# Side-chain replacements in a nanobody against a sugar phosphate isomerase/epimerase

The surface covered by this nanobody consists of an exposed loop and neighbouring helices on a sugar phosphate isomerase/epimerase from Pseudomonadota. The structures were modelled, and every effect on binding is a prediction drawn from them, not a measurement.

Target sequence: MSPVLVAASAYGADLVRRVGHADLVPMVAAAGAAGLEIRRELFDGPQDLPALRELLAQHKLFSVYSAPFELFGAEGRFDREQIALAMSEAEELGARFLKVSLGHFSAASDLQSLLRFLSHSPIEVLLENDQTPQGGRLEPIVSFLALCTGNGYAFGMTFDMGNWHWQGVDPETAARSLAPHVRYVHCKGVQDHKGKLRAVPLQAQDSHWQEMLAHFPTGILRAIEFPLVGSDLEETTRRHVAMLAAV

Starting nanobody: QVQLVESGGGSVQAGGSLRLSCAASGRTSGISIMAWFRQAPGKERENVAVIDTSNGSTYYAESVKGRFTISRDNAKNTVYLQMNSLKPEDTAVYYCAAVVLTRGPGGYLTASLYWGQGTQVTVSS

Numbering is sequential along each chain, not by an antibody scheme. Initially, binder CDR2 lay against the target loop at Ser106–Ala108, while CDR3 spanned the helical residues Leu138–Gly150 and reached Arg176 and Ser177. Each step was compared with the template, the best design up to that point. Replacements always refer to the binder.

## Ser112→Ile

Ser112→Ile in CDR3 left predicted binding essentially unchanged. Serine had grazed target Ala146, and the larger isoleucine found no stable partner. The template was kept.

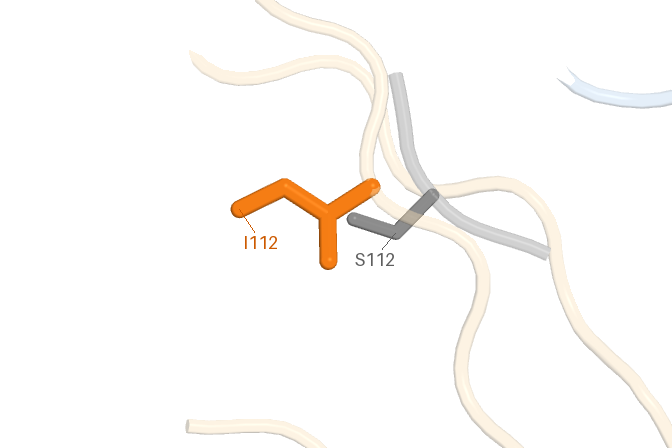
Ser112→Ile, with the old side chain gray and the new one orange; target residues are blue in close-ups, but none is near enough to appear here. Each close-up shows one of several predicted models, with close polar atoms joined by dashes; the text follows the consensus of the predictions, so the two can differ.

## Gly106→Asn

With Gly106→Asn in CDR3, the design ranked about level with the template, which stayed. Glycine's faint contacts with target Thr173 and Arg176 disappeared, and the new amide formed no lasting ones.

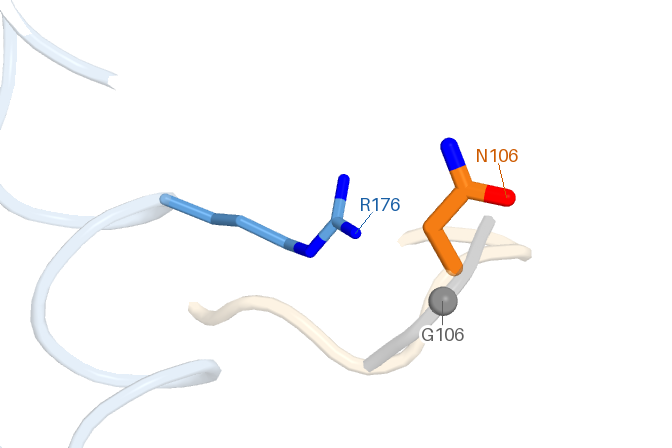
Gly106→Asn beside target Arg176.

## Gly107→Arg

Gly107→Arg made no appreciable difference to predicted binding and was dropped. Both residues only brushed target Thr173, so this CDR3 position apparently had room for a long, charged side chain but no use for it.

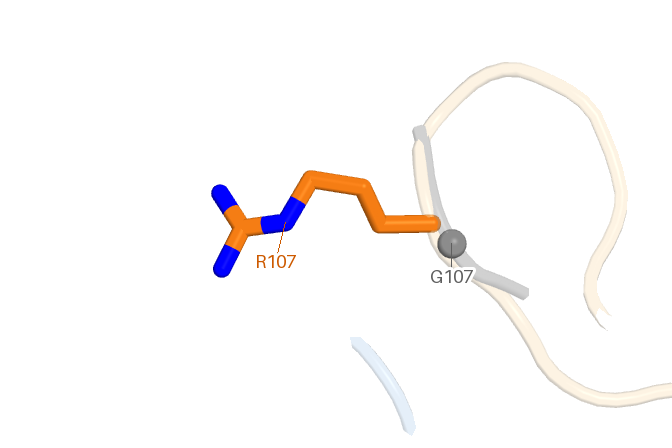
Gly107→Arg, with no target residue near enough to draw.

## Val50→Ile + Tyr59→Val + Gly106→Ser

Val50→Ile + Tyr59→Val + Gly106→Ser ranked lower and was discarded. In CDR2, Val50 had packed against target Ala107 and Ala108, and Tyr59 against Ser106 and Ala108; Gly106 had made only glancing contact. The variant could not be placed reliably on the target. Losing the broad tyrosine ring may have mattered, but the three effects could not be separated.

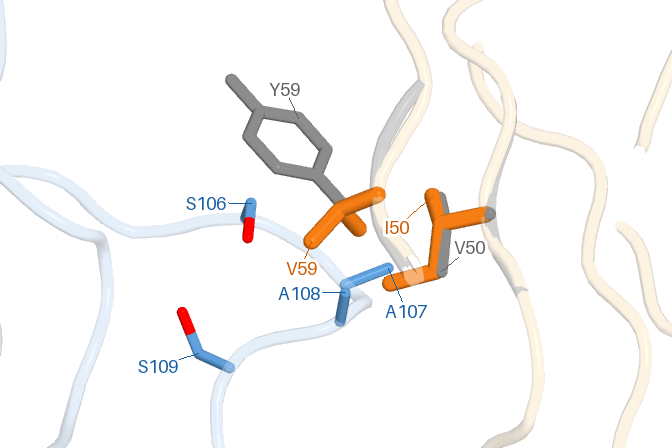
Tyr59→Val and Val50→Ile, laid onto the earlier design's pose, beside target Ser106, Ala107, Ala108 and Ser109.

## Leu113→Ile

Leu113→Ile in CDR3 improved predicted binding and became the template. Leucine had rested on target Leu147 and Gly150, whereas isoleucine kept only Gly150. Elsewhere, binder Tyr59 gained a hydrogen bond to target Gln112, and binder Val99 left target Ser143. Glycine exposes the helix backbone, which isoleucine's earlier branching may fit better, although the contacts alone did not explain the gain.

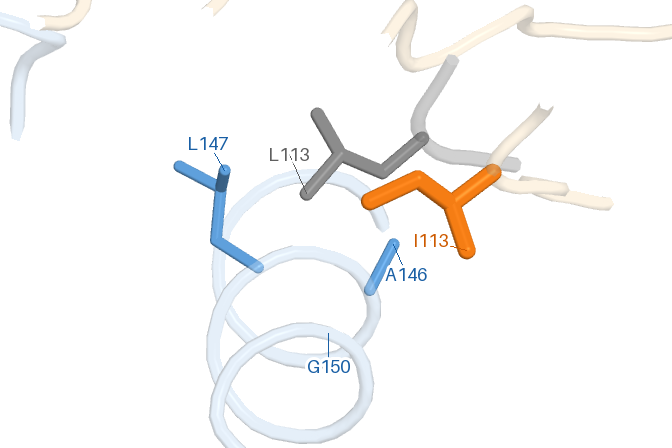
Leu113→Ile beside target Ala146, Leu147 and Gly150.

## Ile33→Val + Ser57→Leu + Leu109→Phe

Predicted binding was greatly reduced by Ile33→Val + Ser57→Leu + Leu109→Phe, and the set was rejected. Ile33 in CDR1 had packed on target Leu147, and Ser57 in CDR2 had skimmed the target loop. Leu109 in CDR3 had nestled against target Leu138, Glu139 and Val142, with a backbone hydrogen bond to Ser177. No dependable pose emerged, so lost reach at 33 and crowding at 57 or 109 all remained possible causes.

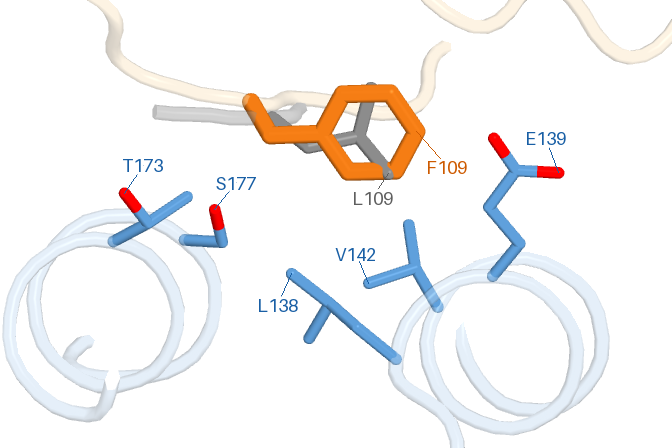
Leu109→Phe with target Leu138, Glu139, Val142, Thr173 and Ser177.

## Ser32→Ala

Ser32→Ala in CDR1 ranked much like the template and was not retained. Either residue made only marginal contact with target Ser143, suggesting that the hydroxyl contributed little.

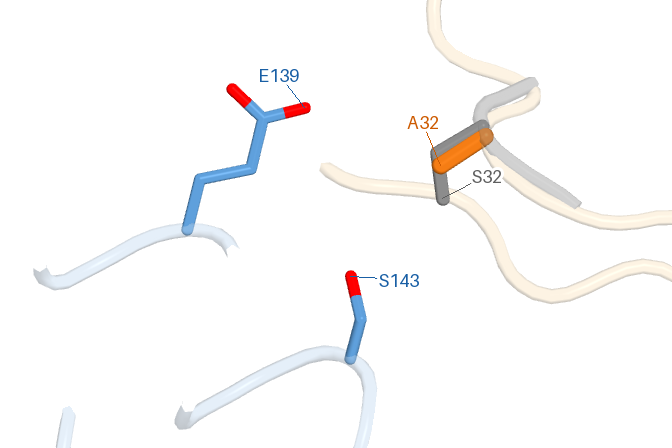
Ser32→Ala near target Glu139 and Ser143.

## Ser54→Gly

After Ser54→Gly in CDR2, predicted binding was about the same, and the template stood. Neither residue engaged the target steadily. The hydrogen bond from binder Tyr59 to target Gln112 vanished without evident cost.

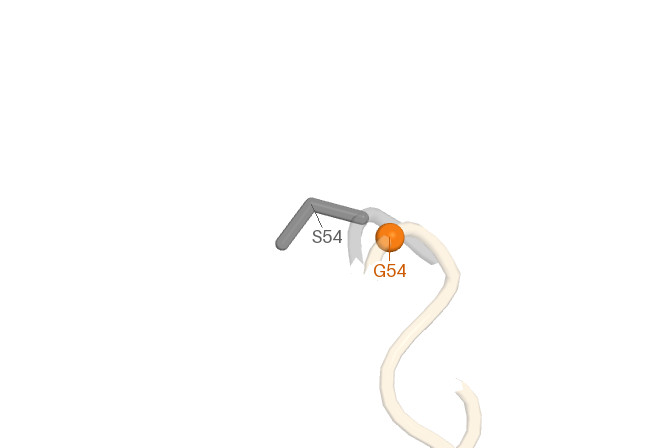
Ser54→Gly, with no target residue within drawing range.

## Arg103→Tyr

Arg103→Tyr in CDR3 ranked higher and was carried forward. Arginine had formed a salt bridge with target Glu139 in the starting design, but in the template it scarcely reached that residue. Tyrosine's contact was similarly light, and binder Tyr59 lost its bond to target Gln112. No new interaction accounted for the improvement.

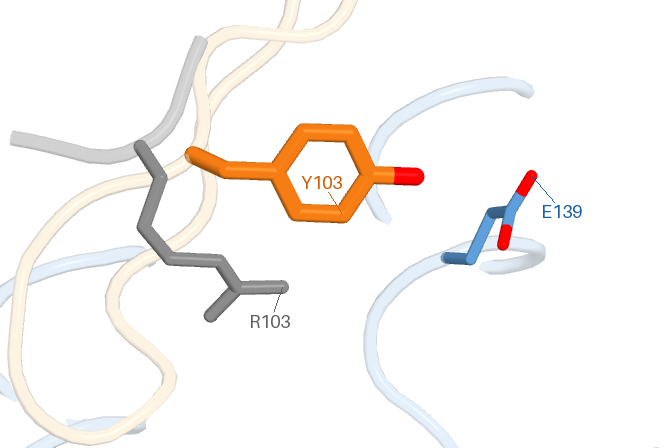
Arg103→Tyr beside target Glu139.

## Ser32→Arg + Ser54→Gly + Ser57→Thr

Ser32→Arg + Ser54→Gly + Ser57→Thr improved predicted binding, and all three entered the template. Where Ser32 had grazed target Ser143, arginine formed a salt bridge with Glu139, a match of reach and charge that alanine could not offer. Thr57, with its extra methyl group, packed on target Ala108, which serine had only skimmed. Gly54 stayed clear of the target and had been neutral alone, so the other two were likelier contributors, though neither was isolated.

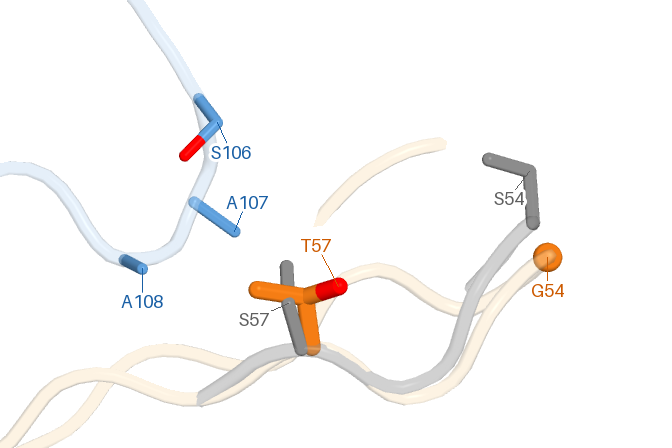
Ser57→Thr and Ser54→Gly near target Ser106, Ala107 and Ala108.

## Arg32→Ser + Thr57→Ser + Ile113→Leu

The reversions Arg32→Ser + Thr57→Ser + Ile113→Leu reduced predicted binding and were not kept. The salt bridge to target Glu139 and the packing of position 57 on Ala108 were both lost. Leu113 regained target Leu147, but binder Ile33 shifted from Leu147 to Ala107, Val99 moved from Ala146 to Ser143, and framework Trp115 left Gly150. This supported the three template residues as a group.

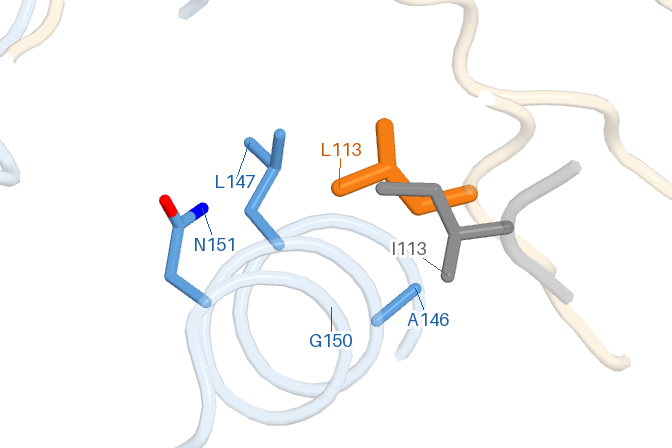
Ile113→Leu with target Ala146, Leu147, Gly150 and Asn151.

## Gly30→Ser

Gly30→Ser in CDR1 left the ranking about where it was, so glycine stayed. Neither residue held a target contact. Binder Val99 lost its packing on target Ala146, and binder Tyr103 lost a hydrogen bond it had by then formed with Glu139, both without apparent penalty.

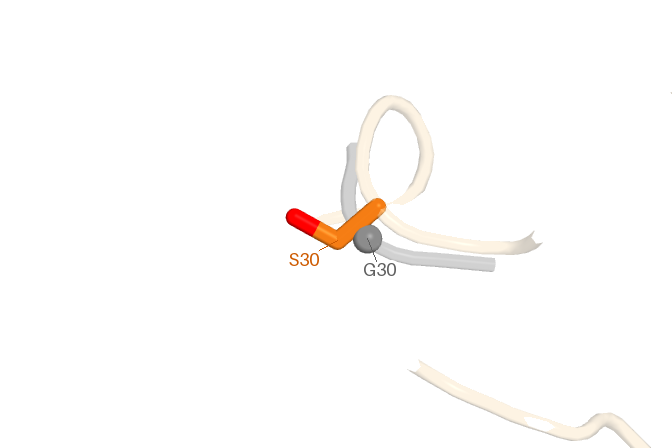
Gly30→Ser, with no target residue close enough to show.

## Ala111→Pro

Ala111→Pro in CDR3 ranked far lower and was discarded. Proline still packed on target Val142. Around it, binder Leu101 gained Val142, Tyr108 exchanged Ser177 for Thr173, and Val99 left Ala146. Proline restricts the backbone and lacks an amide hydrogen, so it may have distorted CDR3 despite keeping the local contact.

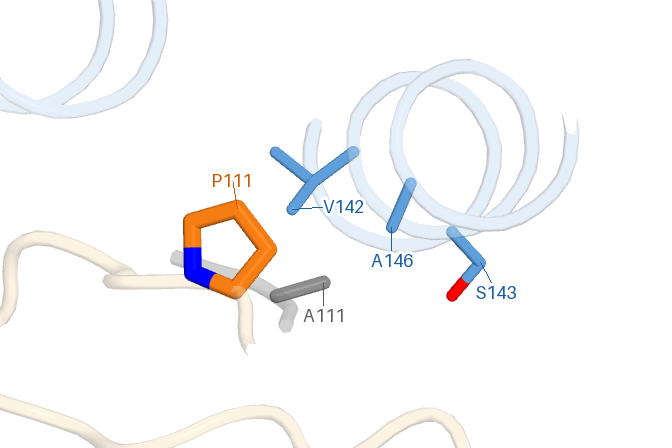
Ala111→Pro beside target Val142, Ser143 and Ala146.

## Asp52→Glu + Leu101→Met + Leu109→Tyr

Asp52→Glu + Leu101→Met + Leu109→Tyr sharply reduced predicted binding, leaving the template in place. In CDR2, Glu52 turned a faint contact with target Ala107 into packing and a hydrogen bond to its backbone. In CDR3, Met101 kept target Glu139 and added Val142. Tyr109 retained target Leu138 and the backbone bond to Ser177 but lost Glu139 and Val142, while binder Tyr108 stopped packing on Ser177. Both aromatic replacements at 109 occurred in much poorer designs, suggesting a site shaped for leucine, but neither was tested alone.

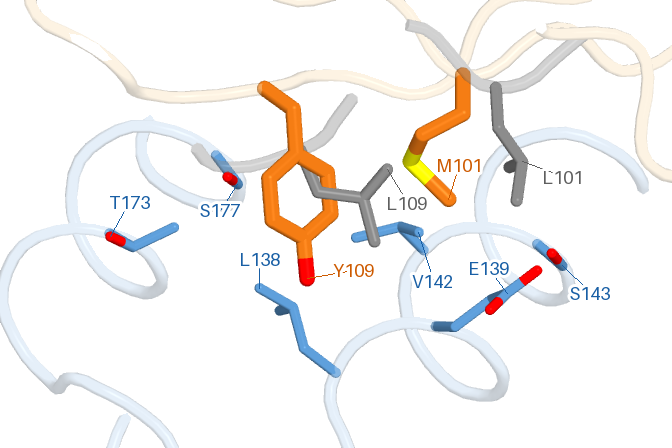
Leu109→Tyr and Leu101→Met among target Leu138, Glu139, Val142, Ser143, Thr173 and Ser177.

## Thr57→Lys

With Thr57→Lys in CDR2, the design fell far below the template and was rejected. Threonine's packing on target Ala108 dwindled to a light touch. Binder Ile33 and Val99 lost target Leu147 and Ala146, respectively, and the Gly106 backbone switched its hydrogen bond from target Thr173 to Arg176. A long, charged side chain probably fitted poorly against the loop's small alanines.

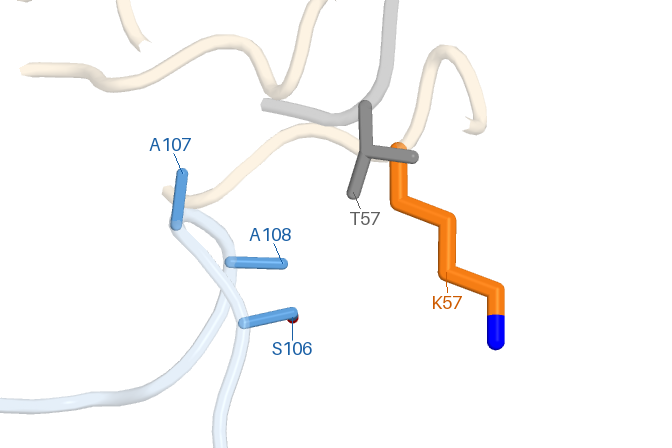
Thr57→Lys beside target Ser106, Ala107 and Ala108.

## Thr110→Met

Predicted binding was reduced by Thr110→Met in CDR3, so threonine remained. It had lightly touched target Val142 and Ser177, whereas methionine held neither. Binder Tyr108 lost its packing on target Ser177 and Val99 on Ala146, although the Gly106 backbone gained a bond to Arg176. Threonine may have helped shape the loop more than it gripped the target.

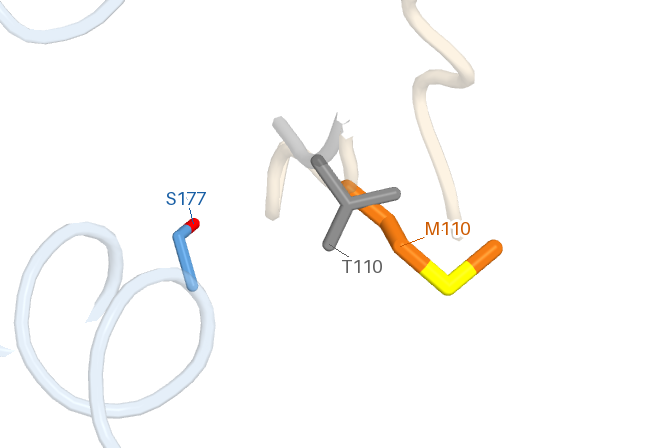
Thr110→Met near target Ser177.

## The resulting design

The best design carried Ser32→Arg + Ser54→Gly + Ser57→Thr + Arg103→Tyr + Leu113→Ile. It ranked far higher than the start, and its interface was modelled with confidence.

Final nanobody: QVQLVESGGGSVQAGGSLRLSCAASGRTSGIRIMAWFRQAPGKERENVAVIDTGNGTTYYAESVKGRFTISRDNAKNTVYLQMNSLKPEDTAVYYCAAVVLTYGPGGYLTASIYWGQGTQVTVSS

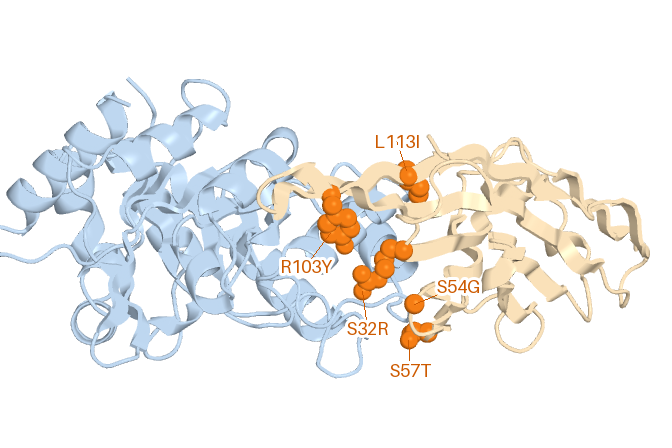
The whole final complex, with the target pale blue, the binder pale orange and side chains that differ from the start as orange spheres.

## What the predictions favored on this target

Along the target's Leu138–Asn151 stretch, the predictions favored closely fitting nonpolar side chains. Binder Leu109 covered Leu138, Glu139 and Val142, with Ala111 also on Val142. Binder Val99 met Ala146 and Leu147, Ile33 met Leu147, and Ile113 covered Gly150 alongside framework Phe37 and Trp115. Target Glu139 offered a polar anchor, taking a salt bridge from binder Arg32, a hydrogen bond from Tyr103 and packing from Leu101.

At the target loop, the preferred arrangement placed compact Val50 and Thr57 against Ala107 and Ala108, with Tyr59 lying across Ala108–Asp110 and hydrogen-bonding to Asp110. On the other helix, binder Tyr108 packed on Arg176 and Ser177, while the backbones of Gly106 and Leu109 bonded to Thr173 and Ser177.

The predictions argued against proline at binder position 111, lysine at 57 and methionine at 110 and, less certainly, against aromatics at 109 or a small residue at 59. Single replacements at 30, 54, 106, 107 and 112 changed little. Additional contacts did not reliably raise a design's rank when the surrounding packing was disturbed.